# Mutating an antibody Fv against a Nocardiaceae acyl carrier protein

The starting design was an antibody Fv modelled against one face of an acyl carrier protein from Nocardiaceae.

Target: MATQFTLEDLRRILREGSGDSAGLDGDFAEIEFETLGYESLALLETTSRIKREFGVTLDDDAVVAATTPQQLVDLVNTALLADAQAP

Starting Fv: VH: EVQLVQSGAEVKKPGASVKVSCKASGYTFTTFLMYWVRQAPGQGLEWIGEIFPNNLDTNFNEKFKSRATLTVDTSTSTAYLELSSLRSEDTAVYYCARGGIHEYWGQGTLVTVSS VL: DIQMTQSPSSLSASVGDRVTITCKASQNIDSMLAWFQQKPGKAPKGLIYSASRLQSGVPSRFSGSGSGTDFTLTISSLQPEDFATYYCQQSFDDTWTFGQGTKVEIK

In silico complex, binder last:
Amino acid sequence: MATQFTLEDLRRILREGSGDSAGLDGDFAEIEFETLGYESLALLETTSRIKREFGVTLDDDAVVAATTPQQLVDLVNTALLADAQAP
Amino acid sequence: EVQLVQSGAEVKKPGASVKVSCKASGYTFTTFLMYWVRQAPGQGLEWIGEIFPNNLDTNFNEKFKSRATLTVDTSTSTAYLELSSLRSEDTAVYYCARGGIHEYWGQGTLVTVSS
Amino acid sequence: DIQMTQSPSSLSASVGDRVTITCKASQNIDSMLAWFQQKPGKAPKGLIYSASRLQSGVPSRFSGSGSGTDFTLTISSLQPEDFATYYCQQSFDDTWTFGQGTKVEIK
């Protein structure tokens, strides 16, 4: 509901920045980035795009700890939801 | 509610500096970037730069890079733009804006540079 | 610098009209394009981010489309409160740039 960053957003950003992977065509949420063929440099680029596009701050160590697409989506939405959850 | 409240209008002479403040409330200050935009009278919008309050990273429009400084004070949830070596063409309304899917803007600060 | 060119620079329209504003980037910016509305004496207001995603609270008569270099903002049925200046803005590189603006005036 208040979540504004989606797996579809991440799919798009990965394809645009780091190239396509056959594993992106299906349910990829729990497939590790390494298995999808995305290395650390590609994830740093993806994160940089997310920060600029969505205006959020993300800690690089937290991004590195997010090894699956769903974990990264959750990390970004935790930052975005801090706004919607404020009393 | 999210609010960005800027400092009041300034009148400066050429060569001086100005420091505009932007006090944020209603959200977690360190989770969203803050950026600055100006608008000269009758003109369009011009991006000055941005700061990420969590780690203090900055990016600048090259036009301003040598004269602009962006800082934050996280204890007061306040962002600052300092512009030095002012010229008459720096006369403009200066805005702070918070990034995010809910975008918020300050009310603007008129800076007038005149001899 | 990535240059953003809007068309038209101004237009006149009546309430109920469909209004289309275009924005062209000097290079590929993927979908990293936002649209803003500004009324005289007021701060800009975000309308669209990521080329096509509506900001919260923005009426559904506003829509955005495009990717790469060519982008469009559409107002499906212009309302009295929509007379304003509209700006596109790219966030693809470290130096964000705005288009020059499109003024939408009452006919």

H: and L: mark heavy- and light-chain residues, numbered sequentially along each chain. Unprefixed residues are the target's.

The heavy chain held the G55–T57 loop and preceding F54 through backbone hydrogen bonds, with H:F32 and H:I101 against L80. The light chain faced charged helical residues: D9, E16, R49, R52 and E53.

Nothing was measured; all structures and outcomes here are computed predictions. Each design was built on the best so far, the baseline.

## H:L33E and L:Y49N

The predicted outcome for H:L33E with L:Y49N was a wash. H:E33 kept the backbone hydrogen bond to G55, which needs no particular side chain. L:N49 gave up the tyrosine's contact with F54 at no evident net cost.

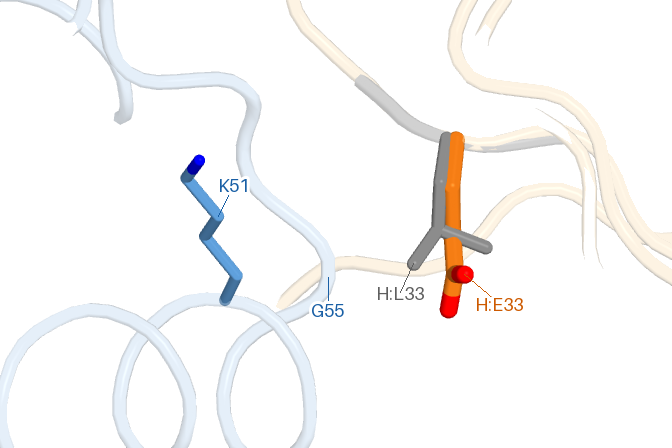
H:L33E near K51 and G55, with the old side chain gray, the new one orange and target residues blue. Here and below, any dashes link polar atoms that lie close in one sampled model; a bond that most other predictions lack is treated as absent in the text.

## L:Y49F and L:S50N

L:Y49F with L:S50N was predicted to leave binding about unchanged. Phenylalanine still lay against F54, while L:N50 touched E53 without the serine's hydrogen bond. Neither hydroxyl looked essential.

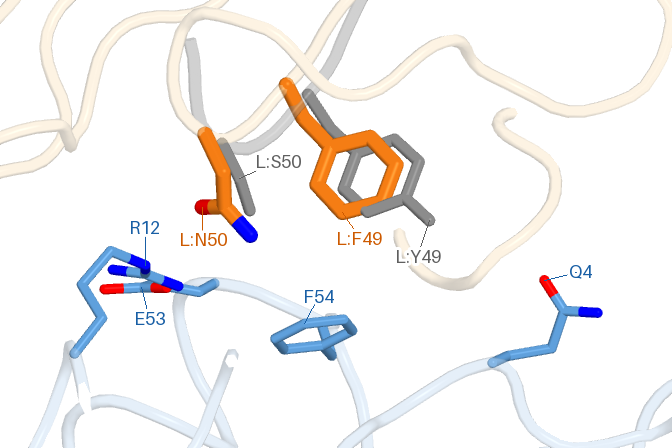
L:Y49F and L:S50N with Q4, R12, E53 and F54.

## L:D94P

L:D94P had little effect on modelled binding. Both aspartate and proline only grazed R52, so there was little to lose.

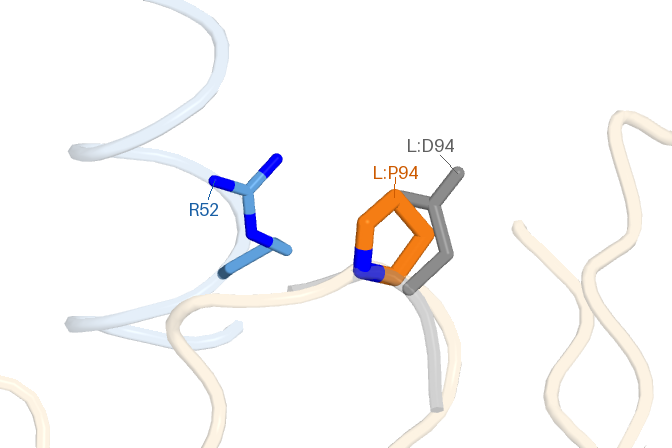
L:D94P beside R52.

## H:L33Y, L:S50H, L:R53N and L:F92K

With H:L33Y, L:S50H, L:R53N and L:F92K, the Fv likely ranked below the baseline and could not be placed reliably. The original residues had bonded to G55, E53, Q4, D9 and R52. Losing the L:R53–D9 salt bridge may have mattered, but no mutation was isolated.

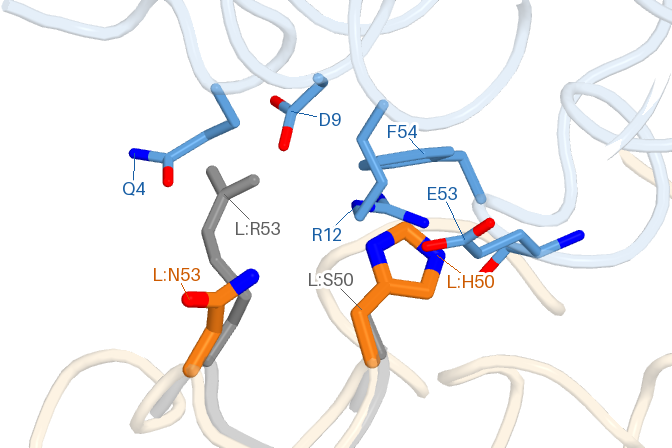
L:S50H and L:R53N, overlaid on the earlier pose, with Q4, D9, R12, E53 and F54.

## H:F52W

For H:F52W, the computed result was a gain, and it became the baseline. Phenylalanine had touched K51 and T57; tryptophan also reached G55 and V56. Its broader ring probably covered the loop better, particularly where glycine leaves the backbone exposed. Elsewhere, L:M32 gained contact with R52 and H:T30 lost its hydrogen bond to T57.

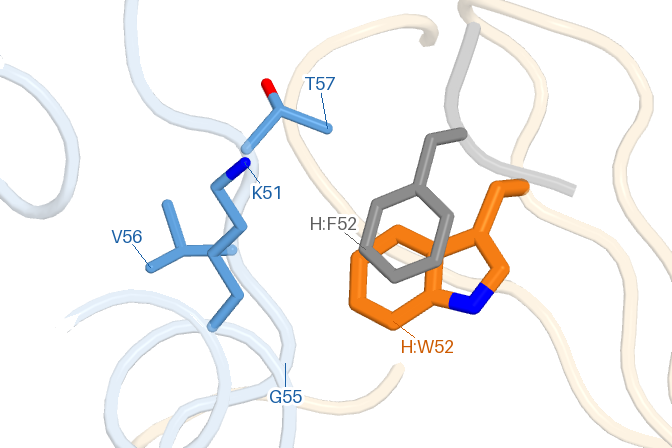
H:F52W with K51, G55, V56 and T57.

## H:R98P

H:R98P was predicted to bind about as well as the baseline. The D83 salt bridge disappeared, as did H:I101's contacts with Q4, F54 and L80. New contacts from H:Y27 to D83, H:T31 to A79 and L:Y49 to T3 may have compensated.

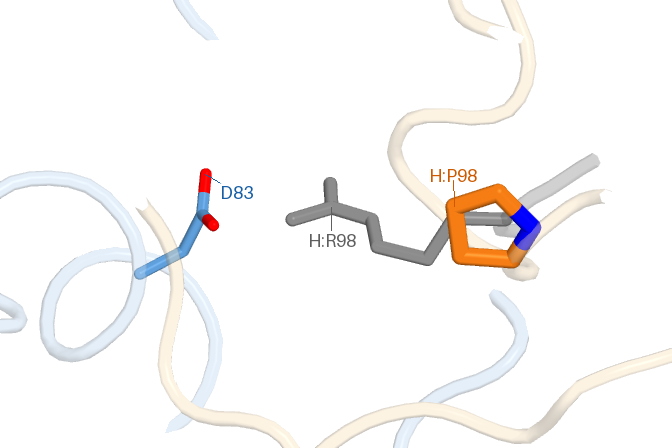
H:R98P beside D83.

## H:F32H and L:R53S

H:F32H with L:R53S sharply weakened predicted binding and left the pose uncertain. H:F32 had rested against V56, L80 and D83, a partly greasy patch that should suit polar histidine less well. Serine could not replace arginine's salt bridge to D9. Either change, or both, could have been responsible.

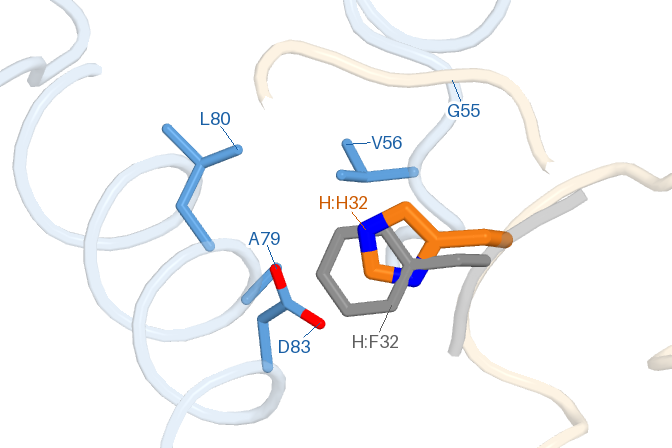
H:F32H with G55, V56, A79, L80 and D83.

## L:D30L and L:Q55E

With L:D30L and L:Q55E, the Fv likely ranked above the baseline, and both were kept. L:D30 had formed a salt bridge with R49 but sat close to the like-charged E16. Leucine touched both without that repulsion, and L:S31 gained hydrogen bonds to R12 and R49. Position L:55 made no lasting contact either way, so the leucine was the likelier contributor, though never tested alone.

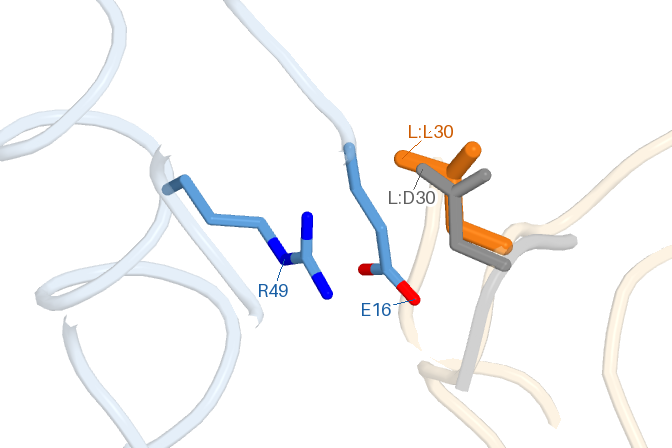
L:D30L with E16 and R49.

## H:G26A and H:R98L

The modelled outcome for H:G26A with H:R98L was a loss. H:A26 only brushed the target's tail. The D83 salt bridge went, along with H:I101's Q4 contact and L:S31's bonds to R12 and R49. Since H:R98P had removed that bridge harmlessly, its loss alone was a poor explanation.

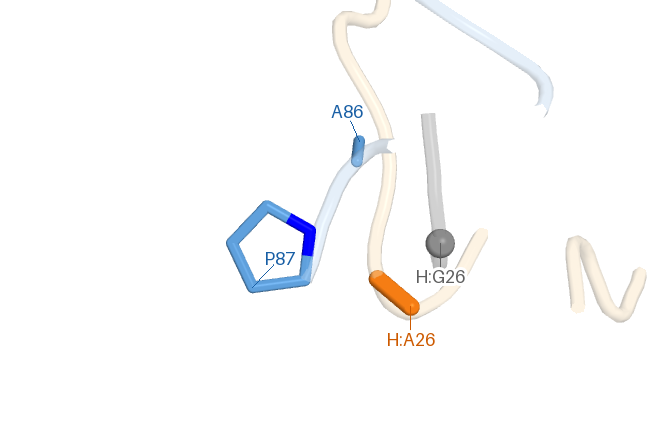
H:G26A near A86 and P87.

## H:G99R and L:F92Y

H:G99R with L:F92Y was predicted to strengthen binding, and the pair was carried forward. Arginine settled against G55, which glycine had only skimmed, while L:Y92 lost a faint contact with R52. The H:G100–F54 backbone bond and L:M32–R52 contact also dropped out, so the contacts did not readily explain the gain.

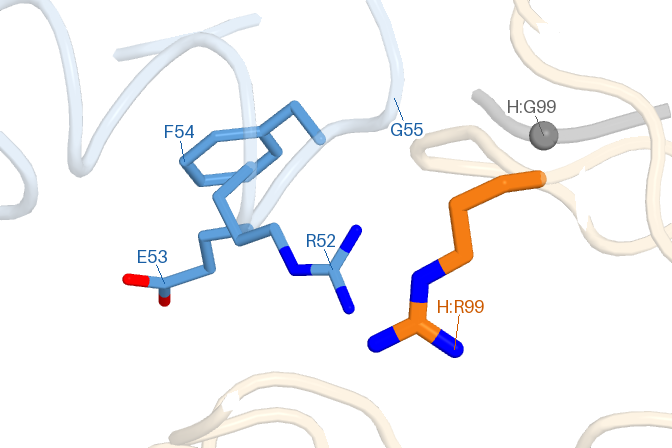
H:G99R with R52, E53, F54 and G55.

## H:T31L, H:H102L, L:D93R and L:W96E

H:T31L, H:H102L, L:D93R and L:W96E together barely changed expected binding. H:L31 lost contact with A82 but kept its backbone bonds to T57, as L:R93 did to R52. H:L102 stayed peripheral. L:E96 replaced tryptophan's packing with a salt bridge to R52, yet even further new contacts with that arginine brought no net benefit.

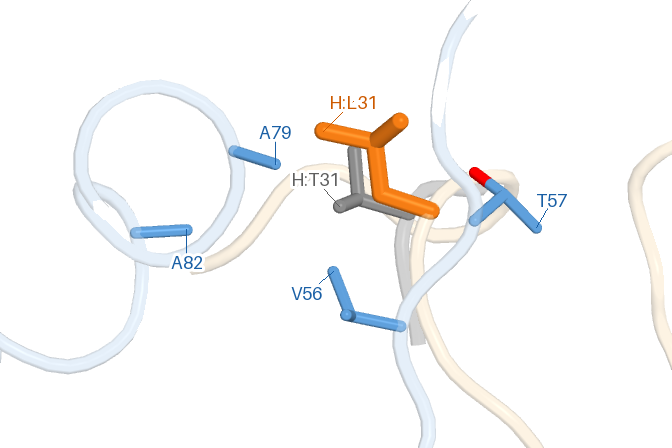
H:T31L with V56, T57, A79 and A82.

## H:G26L, H:N59Q, L:Y49L and L:S91Q

With H:G26L, H:N59Q, L:Y49L and L:S91Q, the Fv likely ranked alongside the baseline. L:L49 kept F54 but lost T3, and the other three positions had hardly engaged the target. R52 swapped its salt-bridge partner from H:E50 to L:D94, plausibly an even trade.

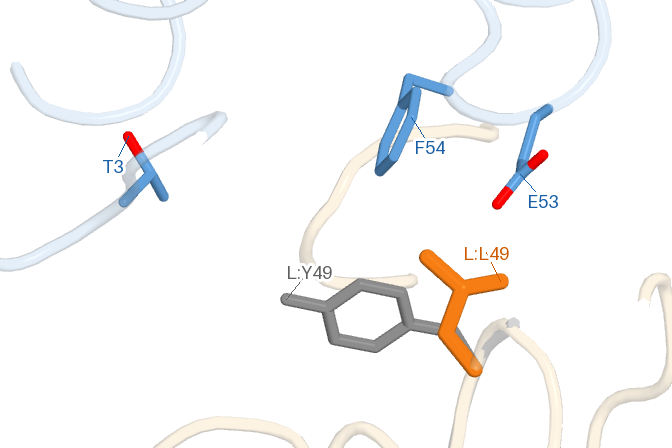
L:Y49L with T3, E53 and F54.

## H:H102E, H:E103S, H:Y104R and L:W96G

For H:H102E, H:E103S, H:Y104R and L:W96G, the prediction was a gain, and all four entered the baseline. None of the new residues made a substantial contact, and L:G96 gave up packing against R52. The H:F32–D83 contact and L:D93–R52 bond went too.

However, H:R99 now lay against F54 and hydrogen-bonded to R52's backbone, despite the nearby like charge. Removing the tryptophan or altering CDR-H3 may have let it settle there.

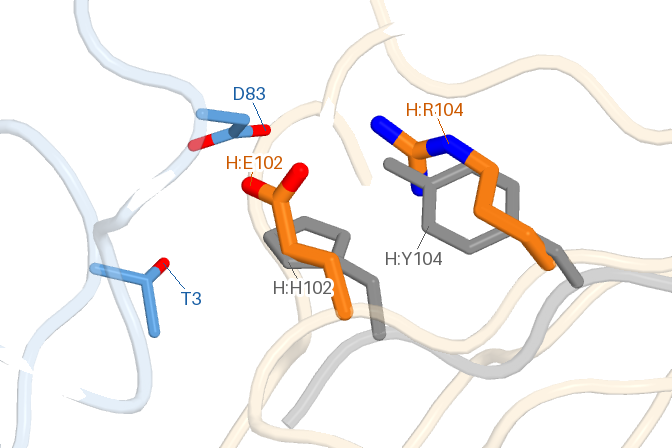
H:H102E and H:Y104R with T3 and D83.

## H:G26K, H:I101W, L:L30N and L:S91W

H:G26K, H:I101W, L:L30N and L:S91W together were predicted to weaken binding. H:K26 made no lasting contact, and H:W101 reached the same residues as isoleucine: T3, Q4, F5 and L80. L:W91 engaged R52, but L:N30 lost R49, H:R99 left F54 and L:S31 lost its R12 bond. Those losses may have outweighed the additions.

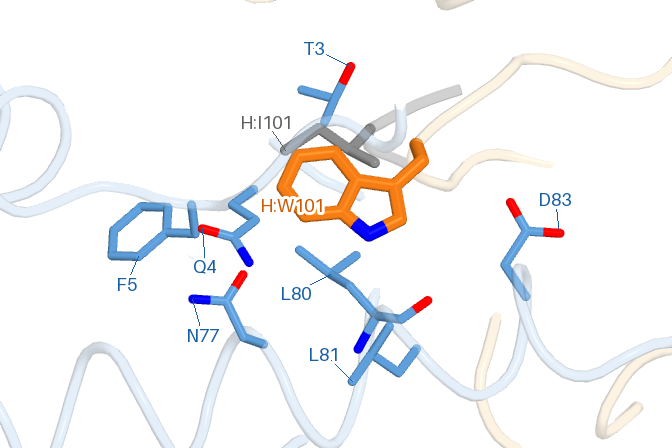
H:I101W with T3, Q4, F5, N77, L80, L81 and D83.

## H:G100W and L:Y92N

H:G100W with L:Y92N greatly weakened modelled binding. Tryptophan touched F54, L80 and D83, but glycine's backbone bond to F54, present again in the baseline, vanished. H:R99 also lost F54 and G55. Because L:Y92 had only grazed R52, I suspect the bulky ring disturbed CDR-H3, though it was not tested alone.

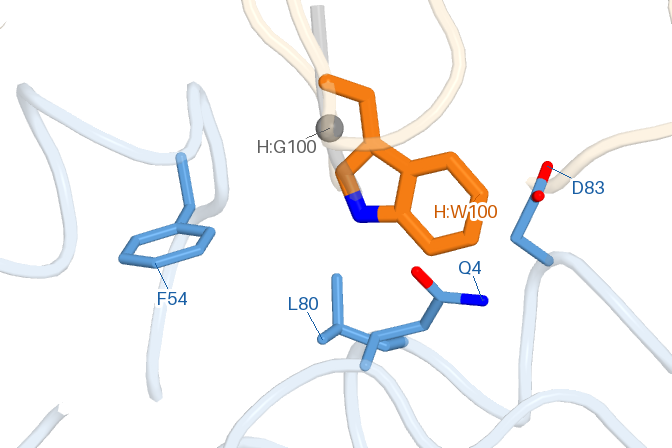
H:G100W with Q4, F54, L80 and D83.

## L:S50T, L:R53Y, L:L54E and L:D94E

With L:S50T, L:R53Y, L:L54E and L:D94E, the Fv likely ranked below the baseline. Threonine preserved the E53 hydrogen bond, and L:54 and L:94 were marginal before and after. Tyrosine lost arginine's D9 salt bridge and Q4 backbone bond, the most plausible cause. The L:S31–R49 bond and L:Y49–T3 contact also went.

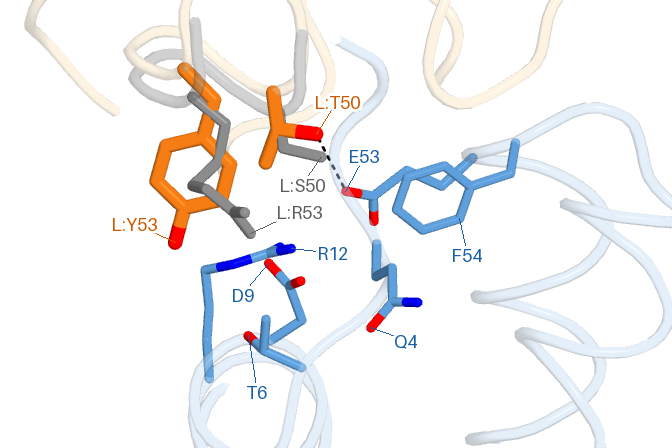
L:R53Y and L:S50T with Q4, T6, D9, R12, E53 and F54.

## H:E50D, H:R99G, H:G100K and L:Y92E

The computed outcome for H:E50D, H:R99G, H:G100K and L:Y92E was a loss. The shorter H:D50 no longer reached R52, and H:G99 surrendered the arginine's hydrogen bond and packing. H:K100 kept the F54 backbone bond and L:E92 gained one to R52, while L:S31 lost R12 and R49. Glycine was therefore not required for the F54 bond, and the blame could not be assigned.

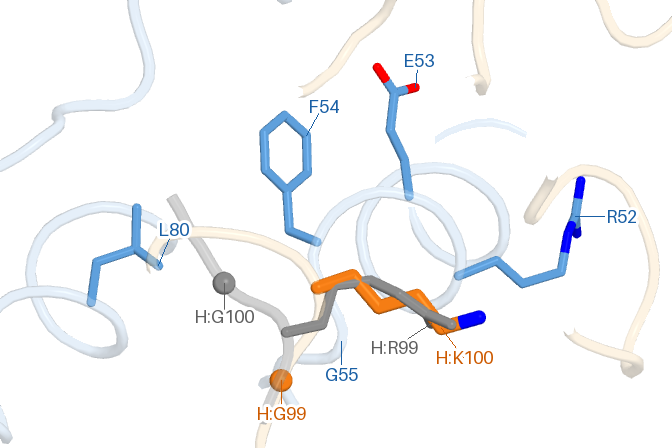
H:R99G and H:G100K with R52, E53, F54, G55 and L80.

## The final design

The best design carried H:F52W, H:G99R, H:H102E, H:E103S, H:Y104R, L:D30L, L:Q55E, L:F92Y and L:W96G. It was predicted to bind far better than the start, with a confidently modelled interface.

Final Fv: VH: EVQLVQSGAEVKKPGASVKVSCKASGYTFTTFLMYWVRQAPGQGLEWIGEIWPNNLDTNFNEKFKSRATLTVDTSTSTAYLELSSLRSEDTAVYYCARRGIESRWGQGTLVTVSS VL: DIQMTQSPSSLSASVGDRVTITCKASQNILSMLAWFQQKPGKAPKGLIYSASRLESGVPSRFSGSGSGTDFTLTISSLQPEDFATYYCQQSYDDTGTFGQGTKVEIK

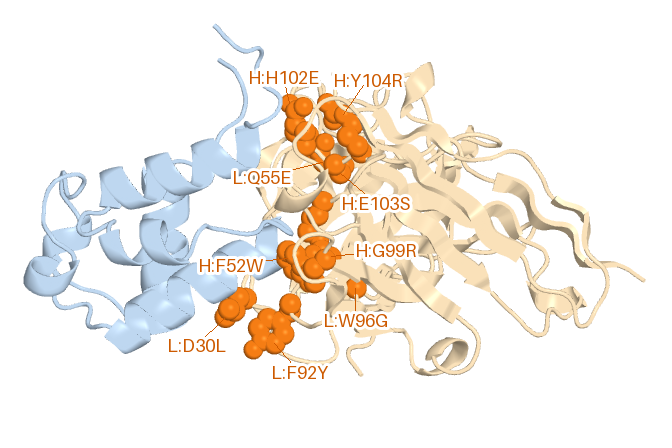
The final complex, with the target pale blue, the binder pale orange and side chains differing from the start as orange spheres.

## What this target wants

The predictions favored backbone pairing with F54, G55 and T57 through H:G100, H:L33 and H:T31. Around that, they favored tryptophan at H:52 over the loop, the only gain isolated to one mutation. The best design also had hydrophobic H:F32 and H:I101 against L80, and H:R99 along F54 and G55.

On the charged helices, the predictions favored arginine at L:53 for D9, leucine at L:30 between E16 and R49, and serine at L:31 for hydrogen bonds. H:E50 paired with R52, although another acid could apparently stand in. L:49 and L:94 tolerated varied side chains.

The main things to avoid were replacing L:R53, adding bulk at H:100 and possibly making H:32 polar, though each warning came from combined mutations. Extra contacts with R52 did not reliably improve predicted binding.